The target is ADP-ribosylation factor-related protein 1.

Target sequence: MYTLLSGLYKYVFQKDEYCILILGLDNAGKTTFLEQTKTKFSKNYKGMNLSKITTTVGLNIGTIDVGKARLMFWDLGGQEELQSLWDKYYAESHGVIYVIDSTDEERLAESKEAFEKMISSEVLEGVPLLVLANKQDVANCMSVPDIKTAFSDCAPKIGKRDCLVQPCTALTGQGVNEGIEWMVKCVIRNIHRPPRLKDIT

Starting nanobody, numbered sequentially along the chain: QVQLVESGGGLVQAGGSLRLSCAASGSTFSLYSMGWYRQAPGKQRDFLAVIFTRGRTEYADSVKGRFTISRDNAKNTAYLQMNSLKVEDTAVYYCAADGLDGRFKGYWGQGTQVTVSS

A model of the two together, with the target as the first chain:
């Protein structure tokens, strides 16, 4: 009796789990974006003071629930020596969020090089890609059209995968809901990367 | 959707000048970044110049100092002023645009031929 009822409960309330990588250069706002995401989509989560967020050296993990989907975010360090570790996580990912500092024209070429190396990986073929144009609250930042133009020679490598450039301000949370909701739709419909199955037992 | 039509190509002698125009229709032009490219027969398409939505410009090293990109948002037109033309500048010249949609999908004109004779 209890085993049958327990099995039905798990079936009805079990969440499909998706792994989402958050990539980009150091100081692009990856950890800030993750904190805002947890604050907006998790009840009772008390975020850290956003002004005290510093460069991510290792791996930062966060989890949210959106409907029947559970998103596990892997916030990876963005410094050059840490970028060599990114590909170790590609095979397990269901989606990628690439964060660009829209104010940092000086490092745009560096960001594009890291992006191009990442998107050239065959392991990531077909994986939904959300490009966050972060820090859009700053006057005279690069707009969505400007970022698309700067990265335009990467378009063949992006191919036919789901891809969106979302303007955002991770510090205030503007654009975060839109990006996450888009990613949830994309990972759910991607039949080539089914969610991780959790044991009922 | 934006439609782009290039004009102003033609035959010109080396050392001469030519001004290309790219007329845009179908969308709000001021919200687009605009670029010029060229393709010689049997070669890959080369980047020449870009003008971003707020007016900053960038140029390929091969044309810096000789070519100037500009835009007139009131006329929905981007321009490429080409000075000190060389025989190696002979190509089909294309304009391209990127808009507010979040997809990596450039819009391209059909191209205009520029031929530089010695």
């Amino acid at each position: 009796m209890y085993t049958l009822l327990s099995g039905l409960y798990k079936y009805v309330f079990q969440k499909d789990e998706y792994c989402i990588l958050i990539l980009g250069l150091d100081n692009a706002g990856k950890t800030t974006f993750l904190e805002q995401t947890k604050t907006k989509f998790s009840k009772n989560y008390k975020g850290m003071n956003l002004s005290k967020i510093t460069t991510t050296v290792g791996l930062n993990i966060g989890t949210i629930d959106v409907g029947k989907a559970r998103l596990m975010f892997w916030d990876l360090g963005g410094q050059e020596e840490l970028q060599s570790l990114w590909d170790k996580y590609y095979a397990e990912s269901h989606g990628v969020i690439y964060v660009i500092d829209s104010t940092d024209e000086e490092r745009l070429a560096e960001s594009k090089e890291a992006f191009e190396k990442m998107i050239s990986s065959e392991v990531l073929e077909g994986v939904p890609l959300l490009v966050l144009a972060n820090k859009q609250d700053v006057a005279n930042c690069m707009s969505v059209p400007d970022i698309k133009t700067a990265f335009s020679d990467c378009a063949p490598k992006i191919g036919k995968r789901d891809c969106l450039v979302q303007p955002c301000t991770a510090l205030t949370g503007q654009g975060v809901n839109e990006g996450i909701e888009w990613m949830v739709k994309c990972v759910i419909r991607n039949i080539h990367r089914p969610p991780r199955l959790k044991d009922i037992t | 959707q934006v439609q782009l039509v290039e004009s102003g190509g033609g035959l010109v002698q080396a050392g001469g000048s030519l001004r290309l125009s790219c007329a845009a229709s179908g969308s709000t032009f001021s919200l687009y970044s605009m670029g010029w490219y060229r393709q010689a027969p049997g070669k890959q398409r080369d980047f020449l110049a870009v003008i971003f939505t707020r007016g900053r410009t960038e140029y390929a090293d091969s044309v810096k100092g000789r070519f100037t990109i500009s835009r007139d948002n009131a006329k929905n037109t981007a321009y490429l002023q080409m000075n000190s033309l060389k025989v190696e500048d002979t190509a089909v010249y294309y304009c391209a645009a990127d808009g507010l949609d979040g997809r990596f999908k450039g819009y391209w004109g059909q191209g205009t031929q520029v031929t530089v004779s010695s």

All structures and outcomes below are computed predictions, and none has been tested experimentally.

## Candidate 1

The swap p.Arg56His replaces a CDR2 arginine that rests against the target's Glu105 and forms a salt bridge with it. The modelled interaction gets much weaker, and the starting design stays. No reliable pose emerges. Histidine is shorter and mostly uncharged, so it probably cannot maintain the pairing with the glutamate.

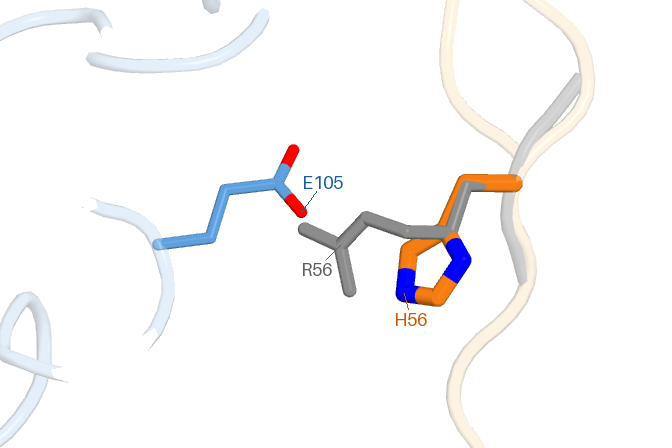
The p.Arg56His swap, overlaid on the earlier pose near Glu105, with the old side chain gray, the new one orange and target residues blue. Dashes in these pictures mark polar contacts in a single prediction; a bond that most other predictions lack is treated as absent in the text.

## Candidate 2

The same arginine, partner of the target's Glu105, is changed by p.Arg56Lys. This time the modelled interaction gets stronger, making this the best design so far. Lys56 only grazes Glu105, while the binder's Arg54 gains packing against the target's Met142. Lysine keeps the positive charge, and its slimmer tip may give the neighbouring arginine room to settle.

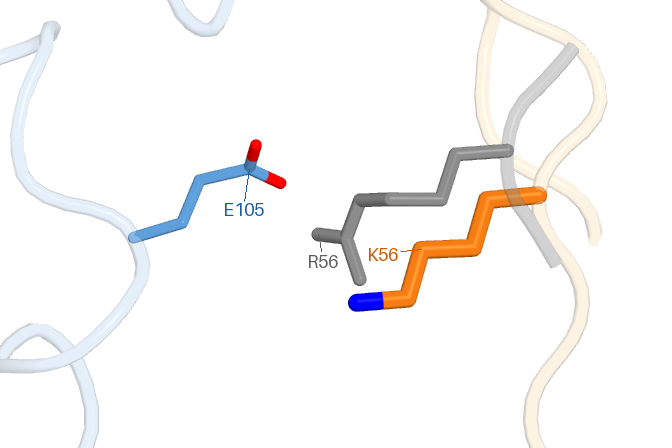
The p.Arg56Lys swap beside the target's Glu105.

## Candidate 3

Here p.Thr53Phe in CDR2 comes with p.Asp98Tyr in CDR3. Thr53 hydrogen-bonds to the target's Ser143 and Asp146, and Asp98 lies against Pro145, Lys148 and Thr149, hydrogen-bonding to the last. The modelled interaction weakens sharply, with no dependable pose. Phenylalanine lacks threonine's hydroxyl and may crowd that polar spot, but either swap could be responsible.

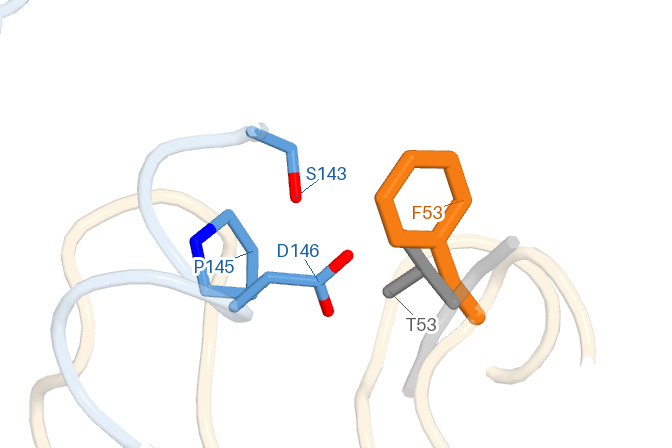
The p.Thr53Phe swap, overlaid on the earlier pose near the target's Ser143, Pro145 and Asp146.

## Candidate 4

In CDR3, p.Phe104Leu replaces a ring that sits against the target's Lys148 and a hydrophobic group of Phe151, Ile158, Cys163 and Val165. The result is a weaker modelled interaction, so Phe104 stays. Leucine reaches all of these except Phe151, and the binder's Arg54 loses its contact with Met142. The smaller side chain probably fills the patch less completely.

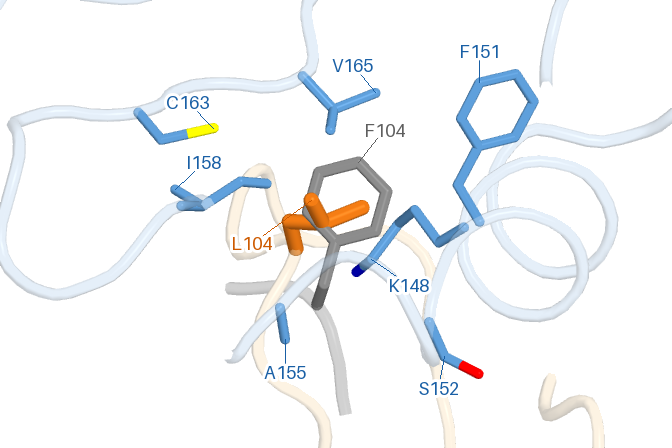
The p.Phe104Leu swap among target residues including Lys148, Phe151, Ile158, Cys163 and Val165.

## Candidate 5

The swap p.Gly102Asp alters a CDR3 glycine that has no consistent target contact in the best design so far, although its backbone bonded to the target's Val165 in the starting design. The modelled interaction becomes far weaker, and the binder cannot be placed reliably. Lost contacts do not explain this. The loop may need glycine's flexibility or lack of bulk.

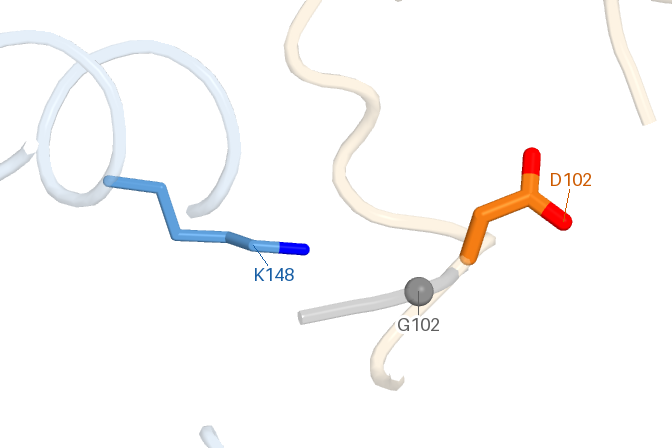
The p.Gly102Asp swap, overlaid on the earlier pose near the target's Lys148.

## Candidate 6

The CDR2 swap p.Arg54Leu removes an arginine that now forms salt bridges with the target's Glu105 and Asp146, hydrogen-bonds to the Asn140 backbone and leans on Met142. A much weaker modelled interaction follows, without a trustworthy pose. Leucine can offer packing but neither charge nor side-chain hydrogen bonds, which this acidic site seems to need.

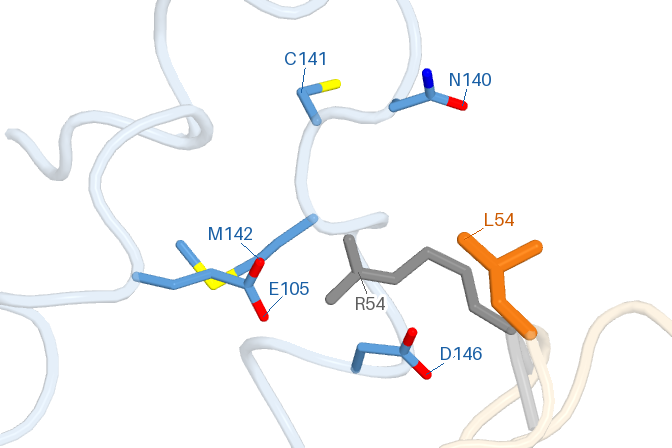
The p.Arg54Leu swap, overlaid on the earlier pose near the target's Glu105, Asn140, Met142 and Asp146.

## Candidate 7

With p.Arg54Ser, a small polar residue replaces that same link to the target's Glu105, Asp146, Asn140 and Met142. Again the modelled interaction is far weaker and the pose uncertain, so Arg54 stays. Polarity alone appears insufficient. Taken with leucine, this suggests a need for arginine's reach and positive charge.

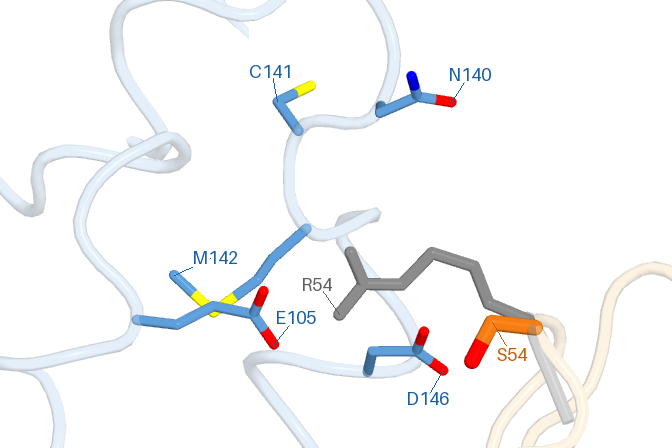
The p.Arg54Ser swap, overlaid on the earlier pose near the target's Glu105, Asn140, Met142 and Asp146.

## Candidate 8

This candidate combines p.Asp98Val, p.Arg103Lys and p.Phe104Leu in CDR3. Asp98 contacts the target's Pro145, Lys148 and Thr149, Arg103 only brushes Lys148 and Cys163, and Phe104 occupies the hydrophobic patch. The modelled interaction gets much weaker, and no convincing pose is found. Leu104 was a milder setback alone, so the other swaps probably add to the loss, in unknown shares.

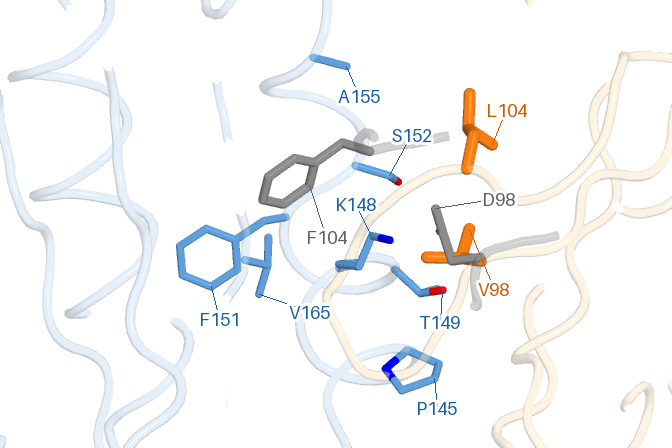
The p.Phe104Leu and p.Asp98Val swaps, overlaid on the earlier pose near target residues including Pro145, Lys148, Thr149 and Phe151.

## Candidate 9

The CDR3 swaps p.Asp98Trp and p.Leu100Val change two residues that touch the target's Pro145, with Asp98 also meeting Lys148 and hydrogen-bonding to Thr149. Together they strengthen the modelled interaction, and both enter the best design so far.

Trp98 gives up the hydrogen bonds but lies along the target's helix at Lys148, Thr149 and Ser152, while Val100 stays on Pro145. Elsewhere, the binder's Ser33 gains packing on Pro145, its framework Tyr37 bonds to Ser152, and its Phe104 trades Lys148 for Phe115. Arg54 loses its contact with Met142. The broad indole may cover the helix better than aspartate, though neither swap is tested alone.

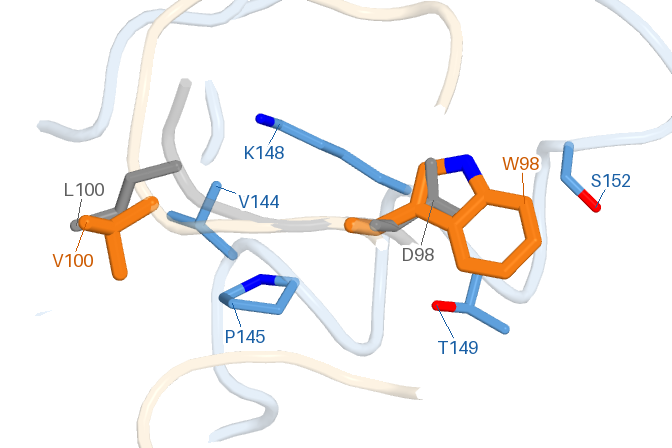
The p.Asp98Trp and p.Leu100Val swaps beside the target's Val144, Pro145, Lys148, Thr149 and Ser152.

## Candidate 10

Glutamine enters both CDR2 and CDR3 through p.Thr53Gln and p.Gly102Gln. Thr53 bonds to the target's Ser143 and Asp146 and rests on Pro145, while Gly102 now pairs backbone to backbone with Val165. The modelled interaction turns far weaker, leaving no reliable pose. Both sites may be too tight for a long side chain, but the effects cannot be separated.

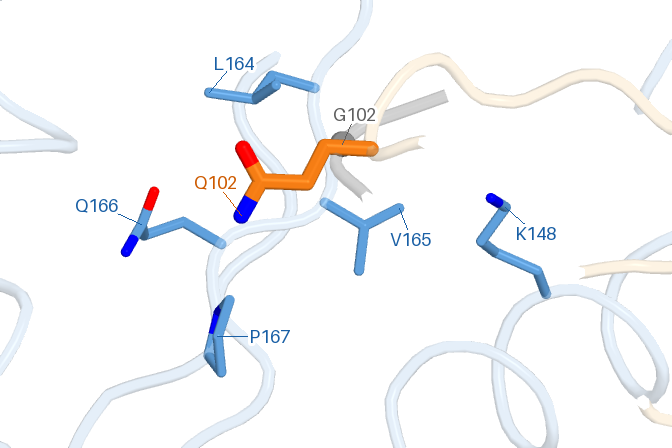
The p.Gly102Gln swap near the target's Lys148, Leu164, Val165, Gln166 and Pro167.

## Candidate 11

The swaps p.Gly99His, p.Val100Met and p.Asp101Gly rewrite consecutive CDR3 positions. Gly99 and Asp101 hydrogen-bond through their backbones to the target's Lys148, Asp101 also forms a salt bridge with it, and Val100 touches Pro145. The modelled interaction is greatly weakened, and the binder's placement is uncertain. Removing the acid while adding bulk nearby plausibly disrupts the loop's hold on Lys148.

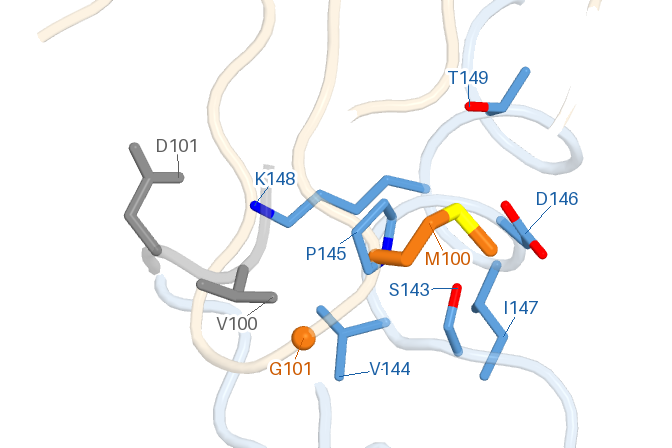
The p.Val100Met and p.Asp101Gly swaps, overlaid on the earlier pose along the target's Ser143 to Thr149.

## Candidate 12

Also in CDR3, p.Gly99Ala and p.Gly102Leu replace the glycines bonded to the target's Lys148 and Val165, and p.Phe104Val replaces the ring touching Phe115, Phe151, Ala155, Ile158, Cys163 and Val165. The outcome is a much weaker modelled interaction with no credible pose. A less flexible loop and an underfilled patch are both possible causes.

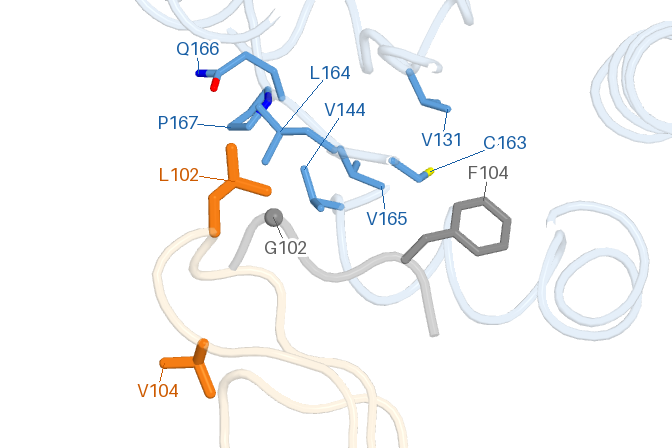
The p.Phe104Val and p.Gly102Leu swaps, overlaid on the earlier pose near the target's Val131, Val144 and Cys163 to Pro167.

## Candidate 13

This candidate joins p.Phe52Tyr in CDR2 with p.Val100Pro and p.Lys105Gly in CDR3. Phe52 lies against the target's Asp146 and Thr149, Val100 touches Pro145, and Lys105 rests on Ala155 while bonding to the Gly159 backbone. The modelled interaction gets stronger, and all three swaps are carried into the best design so far.

Tyr52 and Pro100 keep their predecessors' partners, Gly105 makes no lasting contact, and the binder's Ser33 no longer packs against Pro145. These contacts do not explain the gain. Proline may steady the loop, or glycine may ease the fit of neighbouring Phe104, but no swap is isolated.

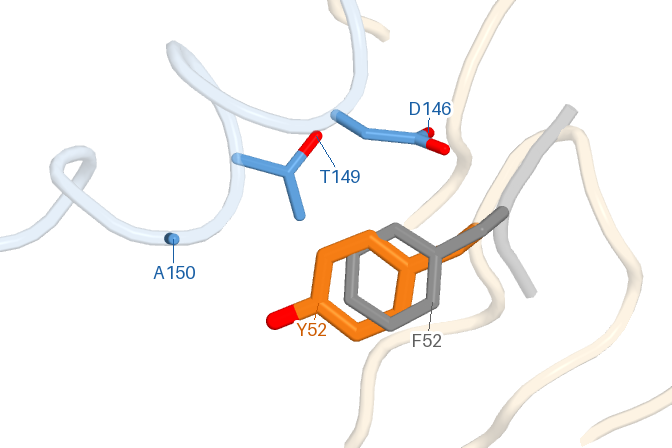
The p.Phe52Tyr swap beside the target's Asp146, Thr149 and Ala150.

## Candidate 14

The swaps p.Thr53Ala, p.Arg54Gly and p.Phe104Asp span CDR2 and CDR3. Thr53 bonds to the target's Ser143 and Asp146, Arg54 pairs with Glu105 and Asp146, and Phe104 fills the hydrophobic patch, now including Val131 and Cys154. The modelled interaction gets far weaker. The binder adopts a different pose, in which none of the new residues holds a stable contact. Stripping the polar anchors while putting a charge at the hydrophobic site probably undermines both loops.

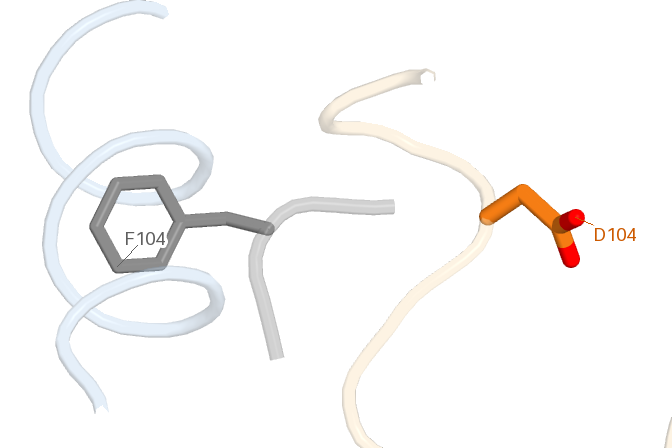
The p.Phe104Asp swap, with the old binder overlaid on the new pose and no target residue close enough to draw.

## Candidate 15

In CDR3, p.Asp101Tyr replaces the aspartate that holds the target's Lys148 through a salt bridge and a backbone hydrogen bond. The modelled interaction weakens greatly, so Asp101 stays. Tyr101 keeps the backbone bond and reaches Pro167, but the salt bridge is gone. The binder's Phe104 also shifts onto Lys148, losing Phe115, Cys154 and Ala155. The charge pair may therefore help seat the whole loop.

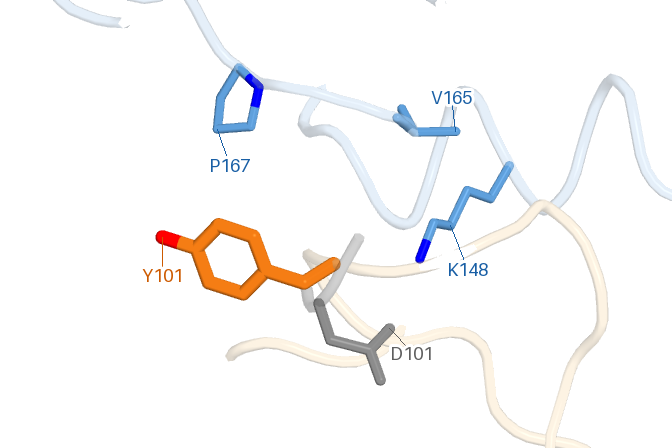
The p.Asp101Tyr swap near the target's Lys148, Val165 and Pro167.

## What the target favors

Candidate 13 is the best overall, with a confidently predicted interface and a much stronger modelled interaction than the start. It carries p.Phe52Tyr, p.Arg56Lys, p.Asp98Trp, p.Leu100Pro and p.Lys105Gly.

Final sequence: QVQLVESGGGLVQAGGSLRLSCAASGSTFSLYSMGWYRQAPGKQRDFLAVIYTRGKTEYADSVKGRFTISRDNAKNTAYLQMNSLKVEDTAVYYCAAWGPDGRFGGYWGQGTQVTVSS

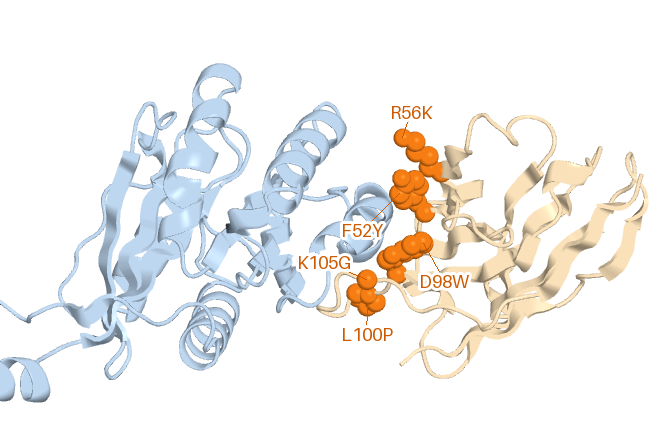
The final complex, with the target pale blue, the binder pale orange and side chains that differ from the start as orange spheres.

In CDR2, the predictions favor positive charge facing the target's acidic residues. Arg54 bridges Glu105 and Asp146, and Lys56 also forms a salt bridge with Glu105 in the final model. Small, polar Thr53 suits Ser143 and Asp146, though it was only ever changed alongside other residues.

Along the target's helix from Pro145 to Ser152, the favored binder offers aromatic packing from Tyr52 and Trp98, compact nonpolar contact from Val50 and Pro100, and hydrogen bonds from Ser33 and Tyr37. The target's Lys148 is best met by an acid at binder position 101 and backbone bonds from positions 99, 101 and 103. Glycine at 102 lets the backbone approach the target's Val165, and a large hydrophobic ring at 104 fills the patch around Phe151 and Ile158.

The predictions argue against removing the charge at binder positions 54, 56 or 101, shrinking Phe104, or adding a side chain at 102. Replacing Gly99 also looks risky, although that evidence comes only from combined swaps.